# A nanobody against the helix and strand of an acylphosphatase

A tyrosine projects from a helix of the target, an acylphosphatase from Planctomycetota, and the starting nanobody surrounds it with aromatic and aliphatic side chains.

Target sequence: MEKTALKVIFSGRVQGVGFRYNVLSLAGGYRISGYVRNLRDGTVELFAQGDESETEAFINAVCRRMDRYIQDQYRTIVPVEPAIKDFRIKY

Starting nanobody: QVQLVESGGGLVQAGGSLRLSCAASGSISSFLFMGWYRQAPGKQRELVAAIINEGDIYYADSVKGRFTLSRDNAKNTVYLQMNSLKPEDTAVYYCNVALGGEYWGQGTQVTVSS

Predicted structure:
Amino acid sequence: MEKTALKVIFSGRVQGVGFRYNVLSLAGGYRISGYVRNLRDGTVELFAQGDESETEAFINAVCRRMDRYIQDQYRTIVPVEPAIKDFRIKY
Amino acid sequence: QVQLVESGGGLVQAGGSLRLSCAASGSISSFLFMGWYRQAPGKQRELVAAIINEGDIYYADSVKGRFTLSRDNAKNTVYLQMNSLKPEDTAVYYCNVALGGEYWGQGTQVTVSS
Repeated sequence: MEKTALKVIFSGRVQGVGFRYNVLSLAGGYRISGYVRNLRDGTVELFAQGDESETEAFINAVCRRMDRYIQDQYRTIVPVEPAIKDFRIKY
Repeated sequence: QVQLVESGGGLVQAGGSLRLSCAASGSISSFLFMGWYRQAPGKQRELVAAIINEGDIYYADSVKGRFTLSRDNAKNTVYLQMNSLKPEDTAVYYCNVALGGEYWGQGTQVTVSS
């Protein structure tokens, strides 16, 4: 299976509500690597990579869990980062 | 495979305290995430408190200053100390662990009477 990498920018009431920690909780259930971080402009950046179906399922699960906080999201296909082998909060 | 054993729930008067524990099979020192969610009837499950491998701890605003999360790596156990309990804290509390998989406890009922 080909590896896919996605970057998602979430906007809305997404900082200060446990967004990054909920993402970590979910990440344990998927075969993906990457990171989640708060950005200076008040958004949350999620970078996730793995098998295409796995990566899409993970991002969709994030959207479902955090639905009440997300106003908008922008997904971009990006290059895979082979050096990233785990999933973590990035600061 | 990880199994979680939760304990410490029960009925308590408002203003009282309870200590929840969640014991995991396997080492928790290598976990991605350990935390507690809660769900009251008719409400969405919410994250209450969590610790990540790097040591950072999150608390929901509704529990800051009243709840304390801690861990004992020798016993593979995470604790939620709940002080100054309010009726609004009444819920089923679930331990959640991300460690090469996502694992949930069975849930433990916490009931706070006014």

All structures here are computer models, and every effect on binding is predicted by scoring them, not measured. Residues are numbered sequentially along each chain, not by an antibody scheme.

The tyrosine is target Tyr21, and its helix also presents Asn22, Leu24, Ser25 and Gly28. Nearby lie a target strand carrying Phe87, Arg88 and Ile89, and the terminal Tyr91. The binder meets this surface with its framework and its three variable loops, CDR1 to CDR3. Each step makes substitutions in the working design, the best binder so far, and is compared with it.

## The loops over the helix face

Step 1 is Ile57Leu + Gly101Asp. Binder Ile57, in CDR2, only grazes target Tyr21, while Gly101, in CDR3, forms a backbone-to-backbone hydrogen bond with target Gly28. The pair is predicted to bind far worse and is dropped. The variant has no reliably modelled placement on the target. A side chain at 101 may obstruct the close approach of the backbones, but this step cannot separate the two substitutions.

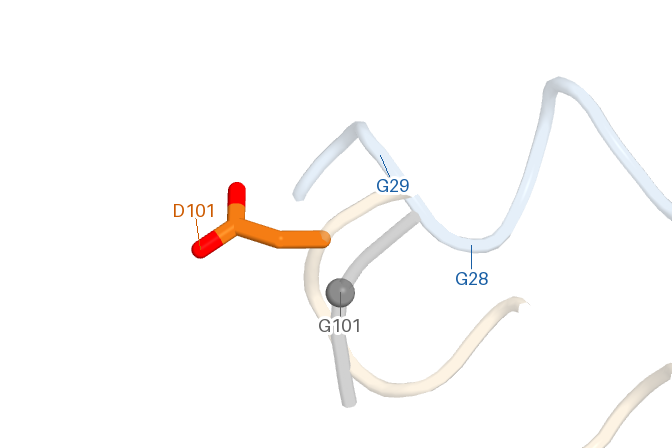
Gly101Asp beside target Gly28 and Gly29, with the old residue in gray, the new side chain in orange and the target's residues in blue. In every panel, a dashed line is a polar contact in that particular model; the text counts only contacts that most of the models share.

Step 2, Phe33Tyr, adds a hydroxyl to a CDR1 ring that rests against target Tyr21, Leu24 and Ser25. Predicted binding is reduced, so Phe33 stays. The tyrosine keeps the same partners, and binder Glu102 gains packing against Ser25, so the contacts do not explain the loss. One possibility is that the hydroxyl gives up water without finding a hydrogen bond in return.

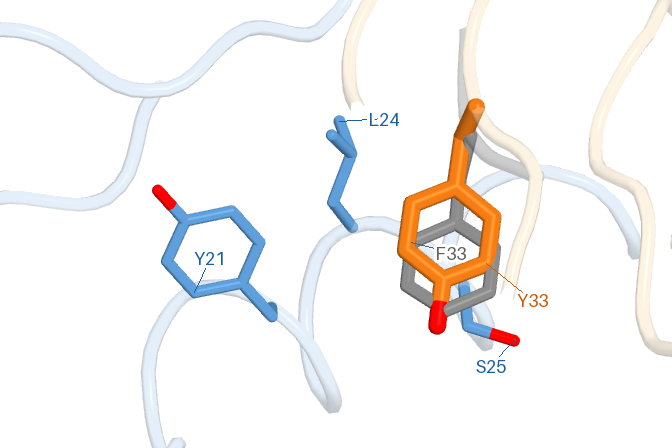
Phe33Tyr with target Tyr21, Leu24 and Ser25.

In step 3, Tyr58Ser replaces a CDR2 ring that covers target Val17, Gly18 and Tyr21. The variant comes out far behind in the prediction and is set aside. Its position on the target is uncertain, but serine is probably too small to cover the surface where the target's loop runs into the helix.

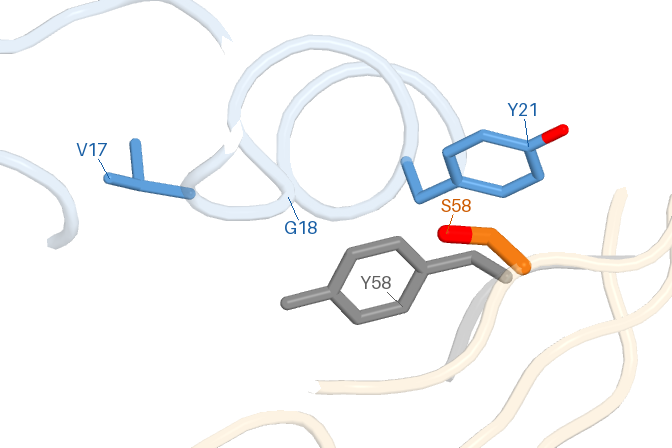
Tyr58Ser with target Val17, Gly18 and Tyr21.

Step 4 is Ala98Arg, in CDR3, where the alanine lightly brushes target Leu24, Ser25 and Gly28. The substitution is predicted to weaken binding greatly, and Ala98 remains. No dependable complex emerges. A long, charged side chain likely has no room against the helix: light contact need not mean that there is space to fill.

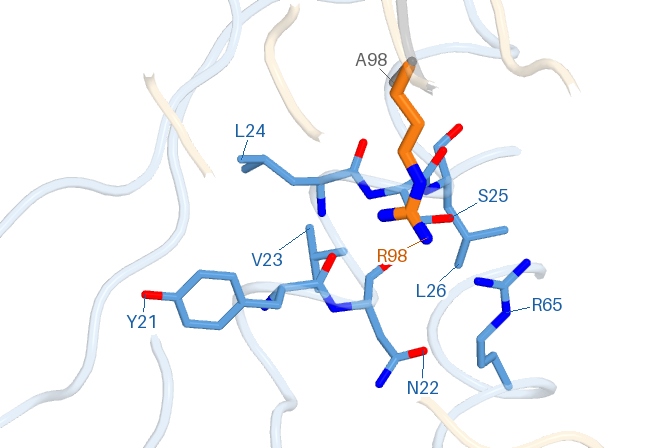
Ala98Arg, laid onto the earlier design's pose, with target Tyr21 through Leu26 and Arg65.

Step 5, Gly101Leu, changes only the binder glycine whose backbone bonds to target Gly28. It is far inferior by the score, and the starting sequence remains the working design. Again the binder cannot be placed with confidence. Both a charged and a nonpolar replacement have now fared badly, which suggests that this spot needs glycine's small size or its unusual backbone freedom.

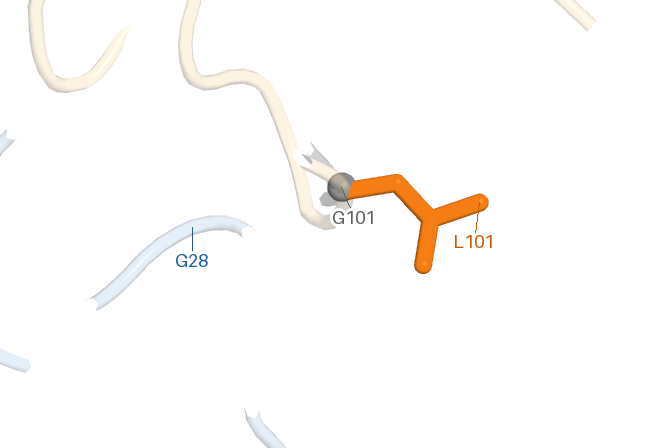
Gly101Leu beside target Gly28.

## Around target Leu24 and Ser25

Step 6 is Met34Leu + Ile52Val. Binder Met34, in CDR1, has no lasting contact with the target, while Ile52, in CDR2, lies against target Tyr21, Leu24 and Ile89. The pair is predicted to bind better, and both substitutions enter the working design. Leu34 likewise makes no steady contact. Val52 keeps Tyr21 and Leu24, and its contact with Ile89 is absent here but appears in later models. The gain might reflect an easier fit at 52 or better internal packing at 34, and neither can take the credit alone.

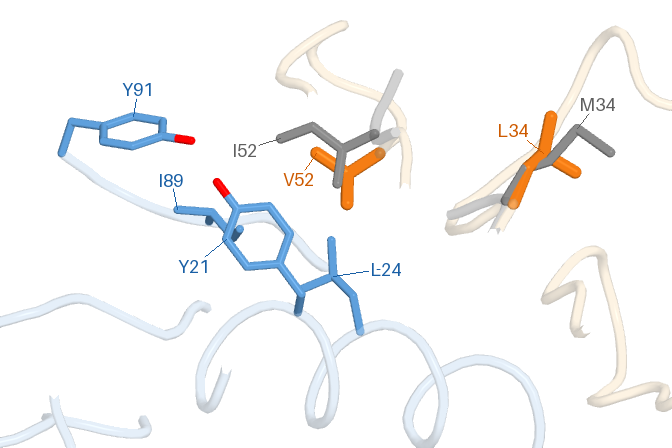
Met34Leu + Ile52Val with target Tyr21, Leu24, Ile89 and Tyr91.

Step 7, Leu32Val, shortens a CDR1 side chain that touches target Leu24 and Ala27 in the working design. It comes out behind in the prediction, so Leu32 is retained. Valine still meets Leu24 but no longer Ala27, suggesting that this position needs enough reach to span the nonpolar patch.

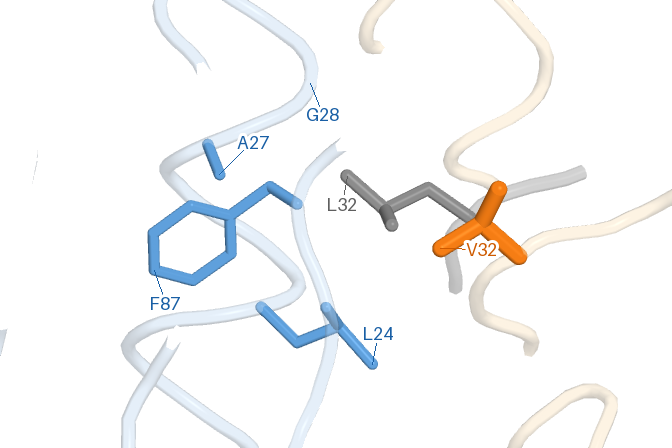
Leu32Val with target Leu24, Ala27, Gly28 and Phe87.

Step 8 is Glu102Thr. This CDR3 glutamate hydrogen-bonds to target Ser25 and forms a salt bridge with target Arg65. The substitution is predicted to strengthen binding and is carried forward. Thr102 gives up the salt bridge, bonds to the backbone of Ser25 and settles against target Gly29. A short polar side chain may suit this flat stretch of helix, whereas a salt bridge does not always repay the cost of ordering a glutamate and stripping away its water.

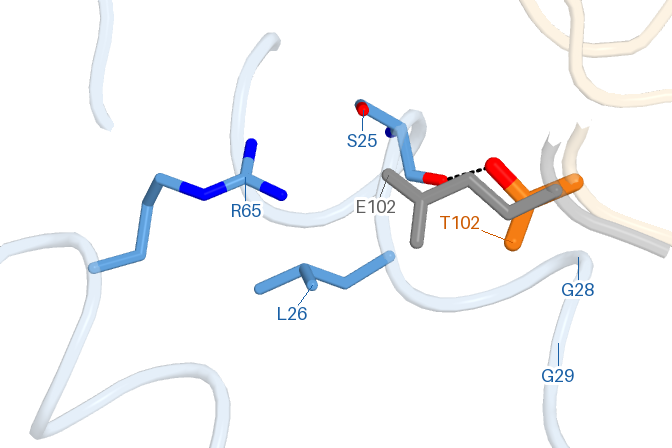
Glu102Thr with target Ser25, Leu26, Gly28, Gly29 and Arg65.

In step 9, Val52Tyr puts a ring where the binder's valine nestles among target Tyr21, Leu24 and Ile89. Predicted binding is sharply reduced, and Val52 stays. The modelling yields no trustworthy arrangement of the two proteins. Since both isoleucine and valine fit here, the likely problem is that tyrosine overfills a small hollow.

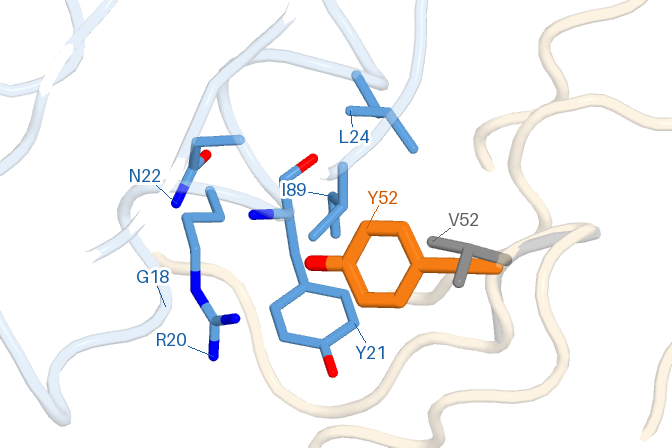
Val52Tyr, laid onto the earlier design's pose, with target Gly18, Arg20, Tyr21, Asn22, Leu24 and Ile89.

## From the target's tail across the helix

Step 10, Glu54Asp, trims a CDR2 acid that only skims target Arg88 and Ile89. The variant comes out ahead in the prediction and becomes the working design. Asp54 hydrogen-bonds to target Tyr91. Elsewhere, binder Asn53 gains a hydrogen bond to the backbone of target Phe87, binder Asp56 gains one to Tyr21, and binder Ala98 now rests on Ser25. The charge is unchanged, so the shorter side chain probably helps by letting the loop seat more closely.

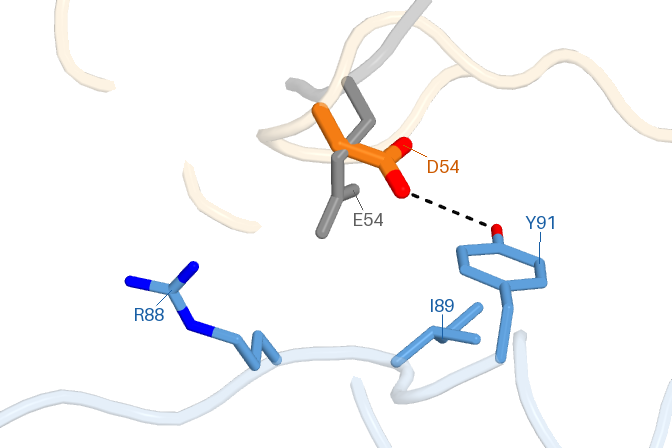
Glu54Asp with target Arg88, Ile89 and Tyr91.

Step 11 is Tyr58Val, at the binder ring that now lies over target Gly18 and Tyr21. The variant is predicted to bind far worse and is discarded. Valine reaches only Tyr21, and the binder's framework Leu47 loses its own contact with that residue. Neither polar serine nor nonpolar valine stands in for tyrosine, so the breadth of the ring seems to matter. A target glycine leaves its backbone exposed, and a flat ring can cover it well.

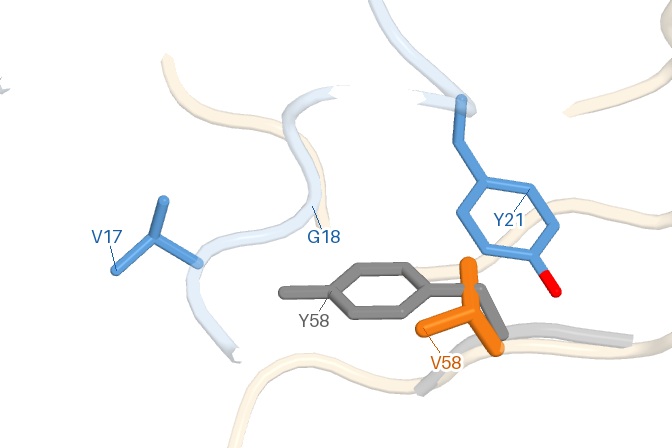
Tyr58Val with target Val17, Gly18 and Tyr21.

Step 12, Ala98Gly, removes the CDR3 methyl group that sits on target Ser25. It is far inferior by the score, so alanine is kept. New backbone hydrogen bonds join binder Gly98 to target Gly28 and binder Gly100 to Ser25. However, the bonds from binder Gly101 to Gly28 and Asn53 to Phe87 disappear, as does Leu32's contact with target Ala27. Taken with the arginine result, this suggests that alanine is small enough to fit yet restrains the loop in a way glycine cannot.

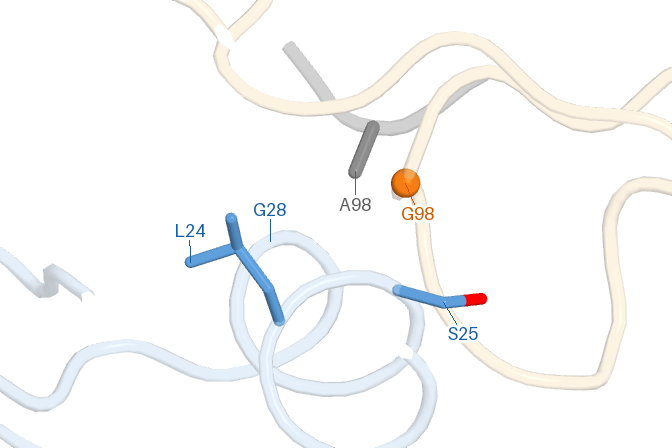
Ala98Gly with target Leu24, Ser25 and Gly28.

## The edge along target Phe87 and Tyr91

Step 13 is Asn53Ser + Asp56Ile, both in CDR2. Asn53 bonds to the backbone of target Phe87, while Asp56 hydrogen-bonds to target Tyr21 and Tyr91 and also leans on Tyr21. Together the substitutions are predicted to weaken binding, and neither is kept. Ser53 has no stable partner on the target, Ile56 merely lies against Tyr91, and framework Gln44 loses its bond to target Arg68. The lost hydrogen bonds are a plausible cause, though each substitution's share is unknown.

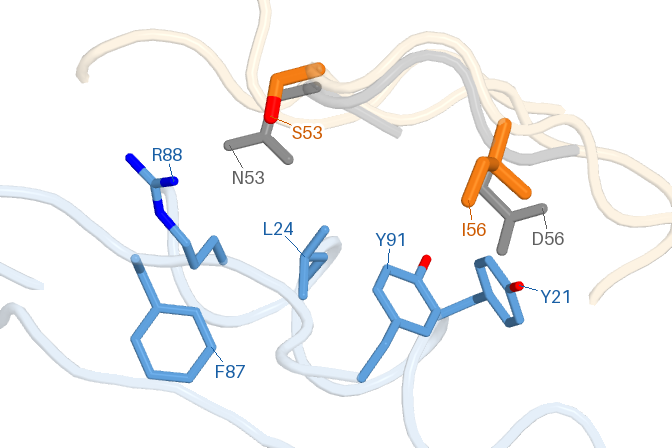
Asn53Ser + Asp56Ile with target Tyr21, Leu24, Phe87, Arg88 and Tyr91.

Step 14, Asn53Ile, alters only the binder amide that bonds to the backbone of target Phe87. The variant comes out behind in the prediction, leaving Asn53 in place. Isoleucine, like serine, makes no persistent contact. Asparagine seems to offer both the length and the polar group needed to engage the strand.

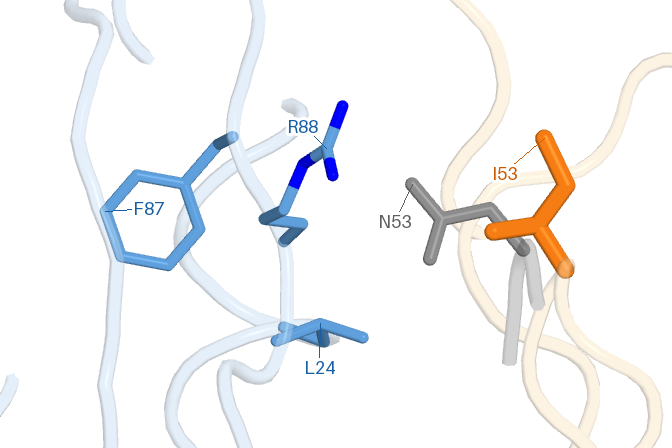
Asn53Ile with target Leu24, Phe87 and Arg88.

In step 15, Leu32Met replaces the CDR1 leucine, which now touches target Leu24, Ala27 and Phe87. Predicted binding is essentially unchanged, and the working design keeps leucine. Methionine holds the same partners and adds target Gly28. Set beside valine, this implies that spanning the patch is useful but reaching further adds little.

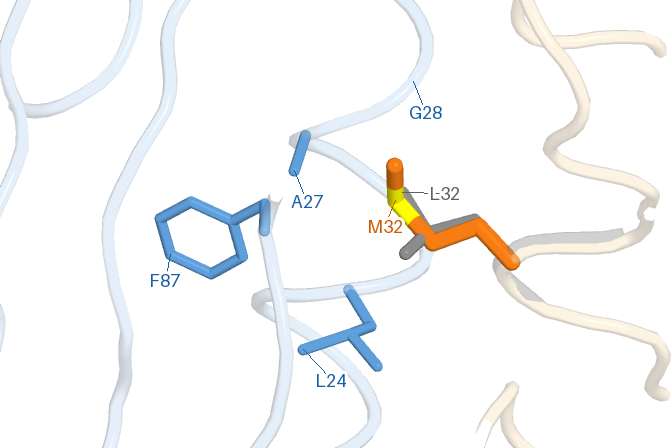
Leu32Met with target Leu24, Ala27, Gly28 and Phe87.

Step 16, Asp56Asn, neutralizes the binder acid that bonds to target Tyr21 and Tyr91 and rests against the former. The two designs come out about level in the prediction, so Asp56 remains. Asparagine retains only the hydrogen bond to Tyr91. Neither the charge nor this position's contact with Tyr21 therefore appears essential.

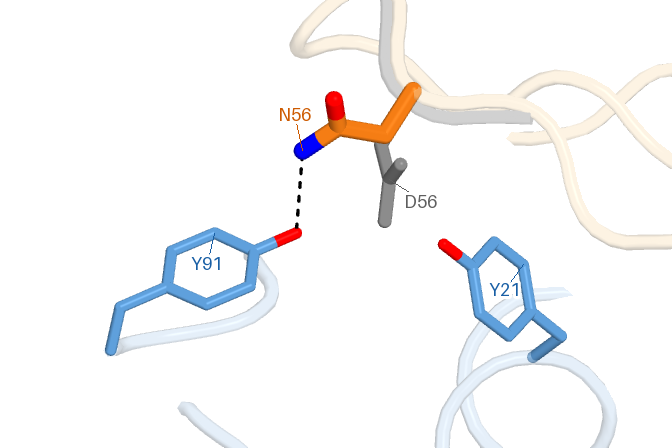
Asp56Asn with target Tyr21 and Tyr91.

## The whole interface

The best design overall carries Met34Leu + Ile52Val + Glu54Asp + Glu102Thr. It is predicted to bind far better than the starting nanobody, and its interface is modelled with confidence.

Final nanobody: QVQLVESGGGLVQAGGSLRLSCAASGSISSFLFLGWYRQAPGKQRELVAAIVNDGDIYYADSVKGRFTLSRDNAKNTVYLQMNSLKPEDTAVYYCNVALGGTYWGQGTQVTVSS

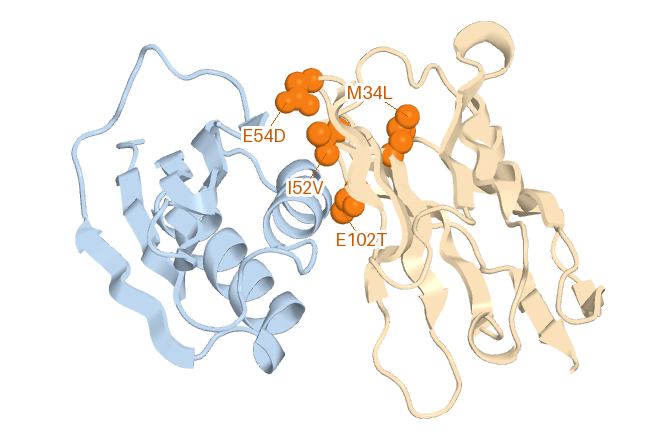
The final complex, with the target in pale blue, the binder in pale orange and the side chains that differ from the start as orange spheres.

The predictions favor a snug nonpolar cover over target Tyr21 and Leu24. On the binder, that means phenylalanine at 33, a broad tyrosine ring at 58, leucine or methionine at 32, and a compact aliphatic residue at 52, where valine was favored together with Leu34. Against the helix from Ser25 to Gly29, they favor small CDR3 residues: Ala98, Gly101 and Thr102.

Toward target Phe87 and Tyr91, they favor short hydrogen-bonding side chains: asparagine at binder position 53, aspartate at 54, and either at 56. Binder Tyr37, Gln44, Leu47 and Asn96 also contact the target in the model, but were never varied.

The changes to avoid, by these predictions, are adding bulk at 52, 98 or 101, shrinking 32, 58 or 98, adding a hydroxyl at 33, and removing the amide at 53.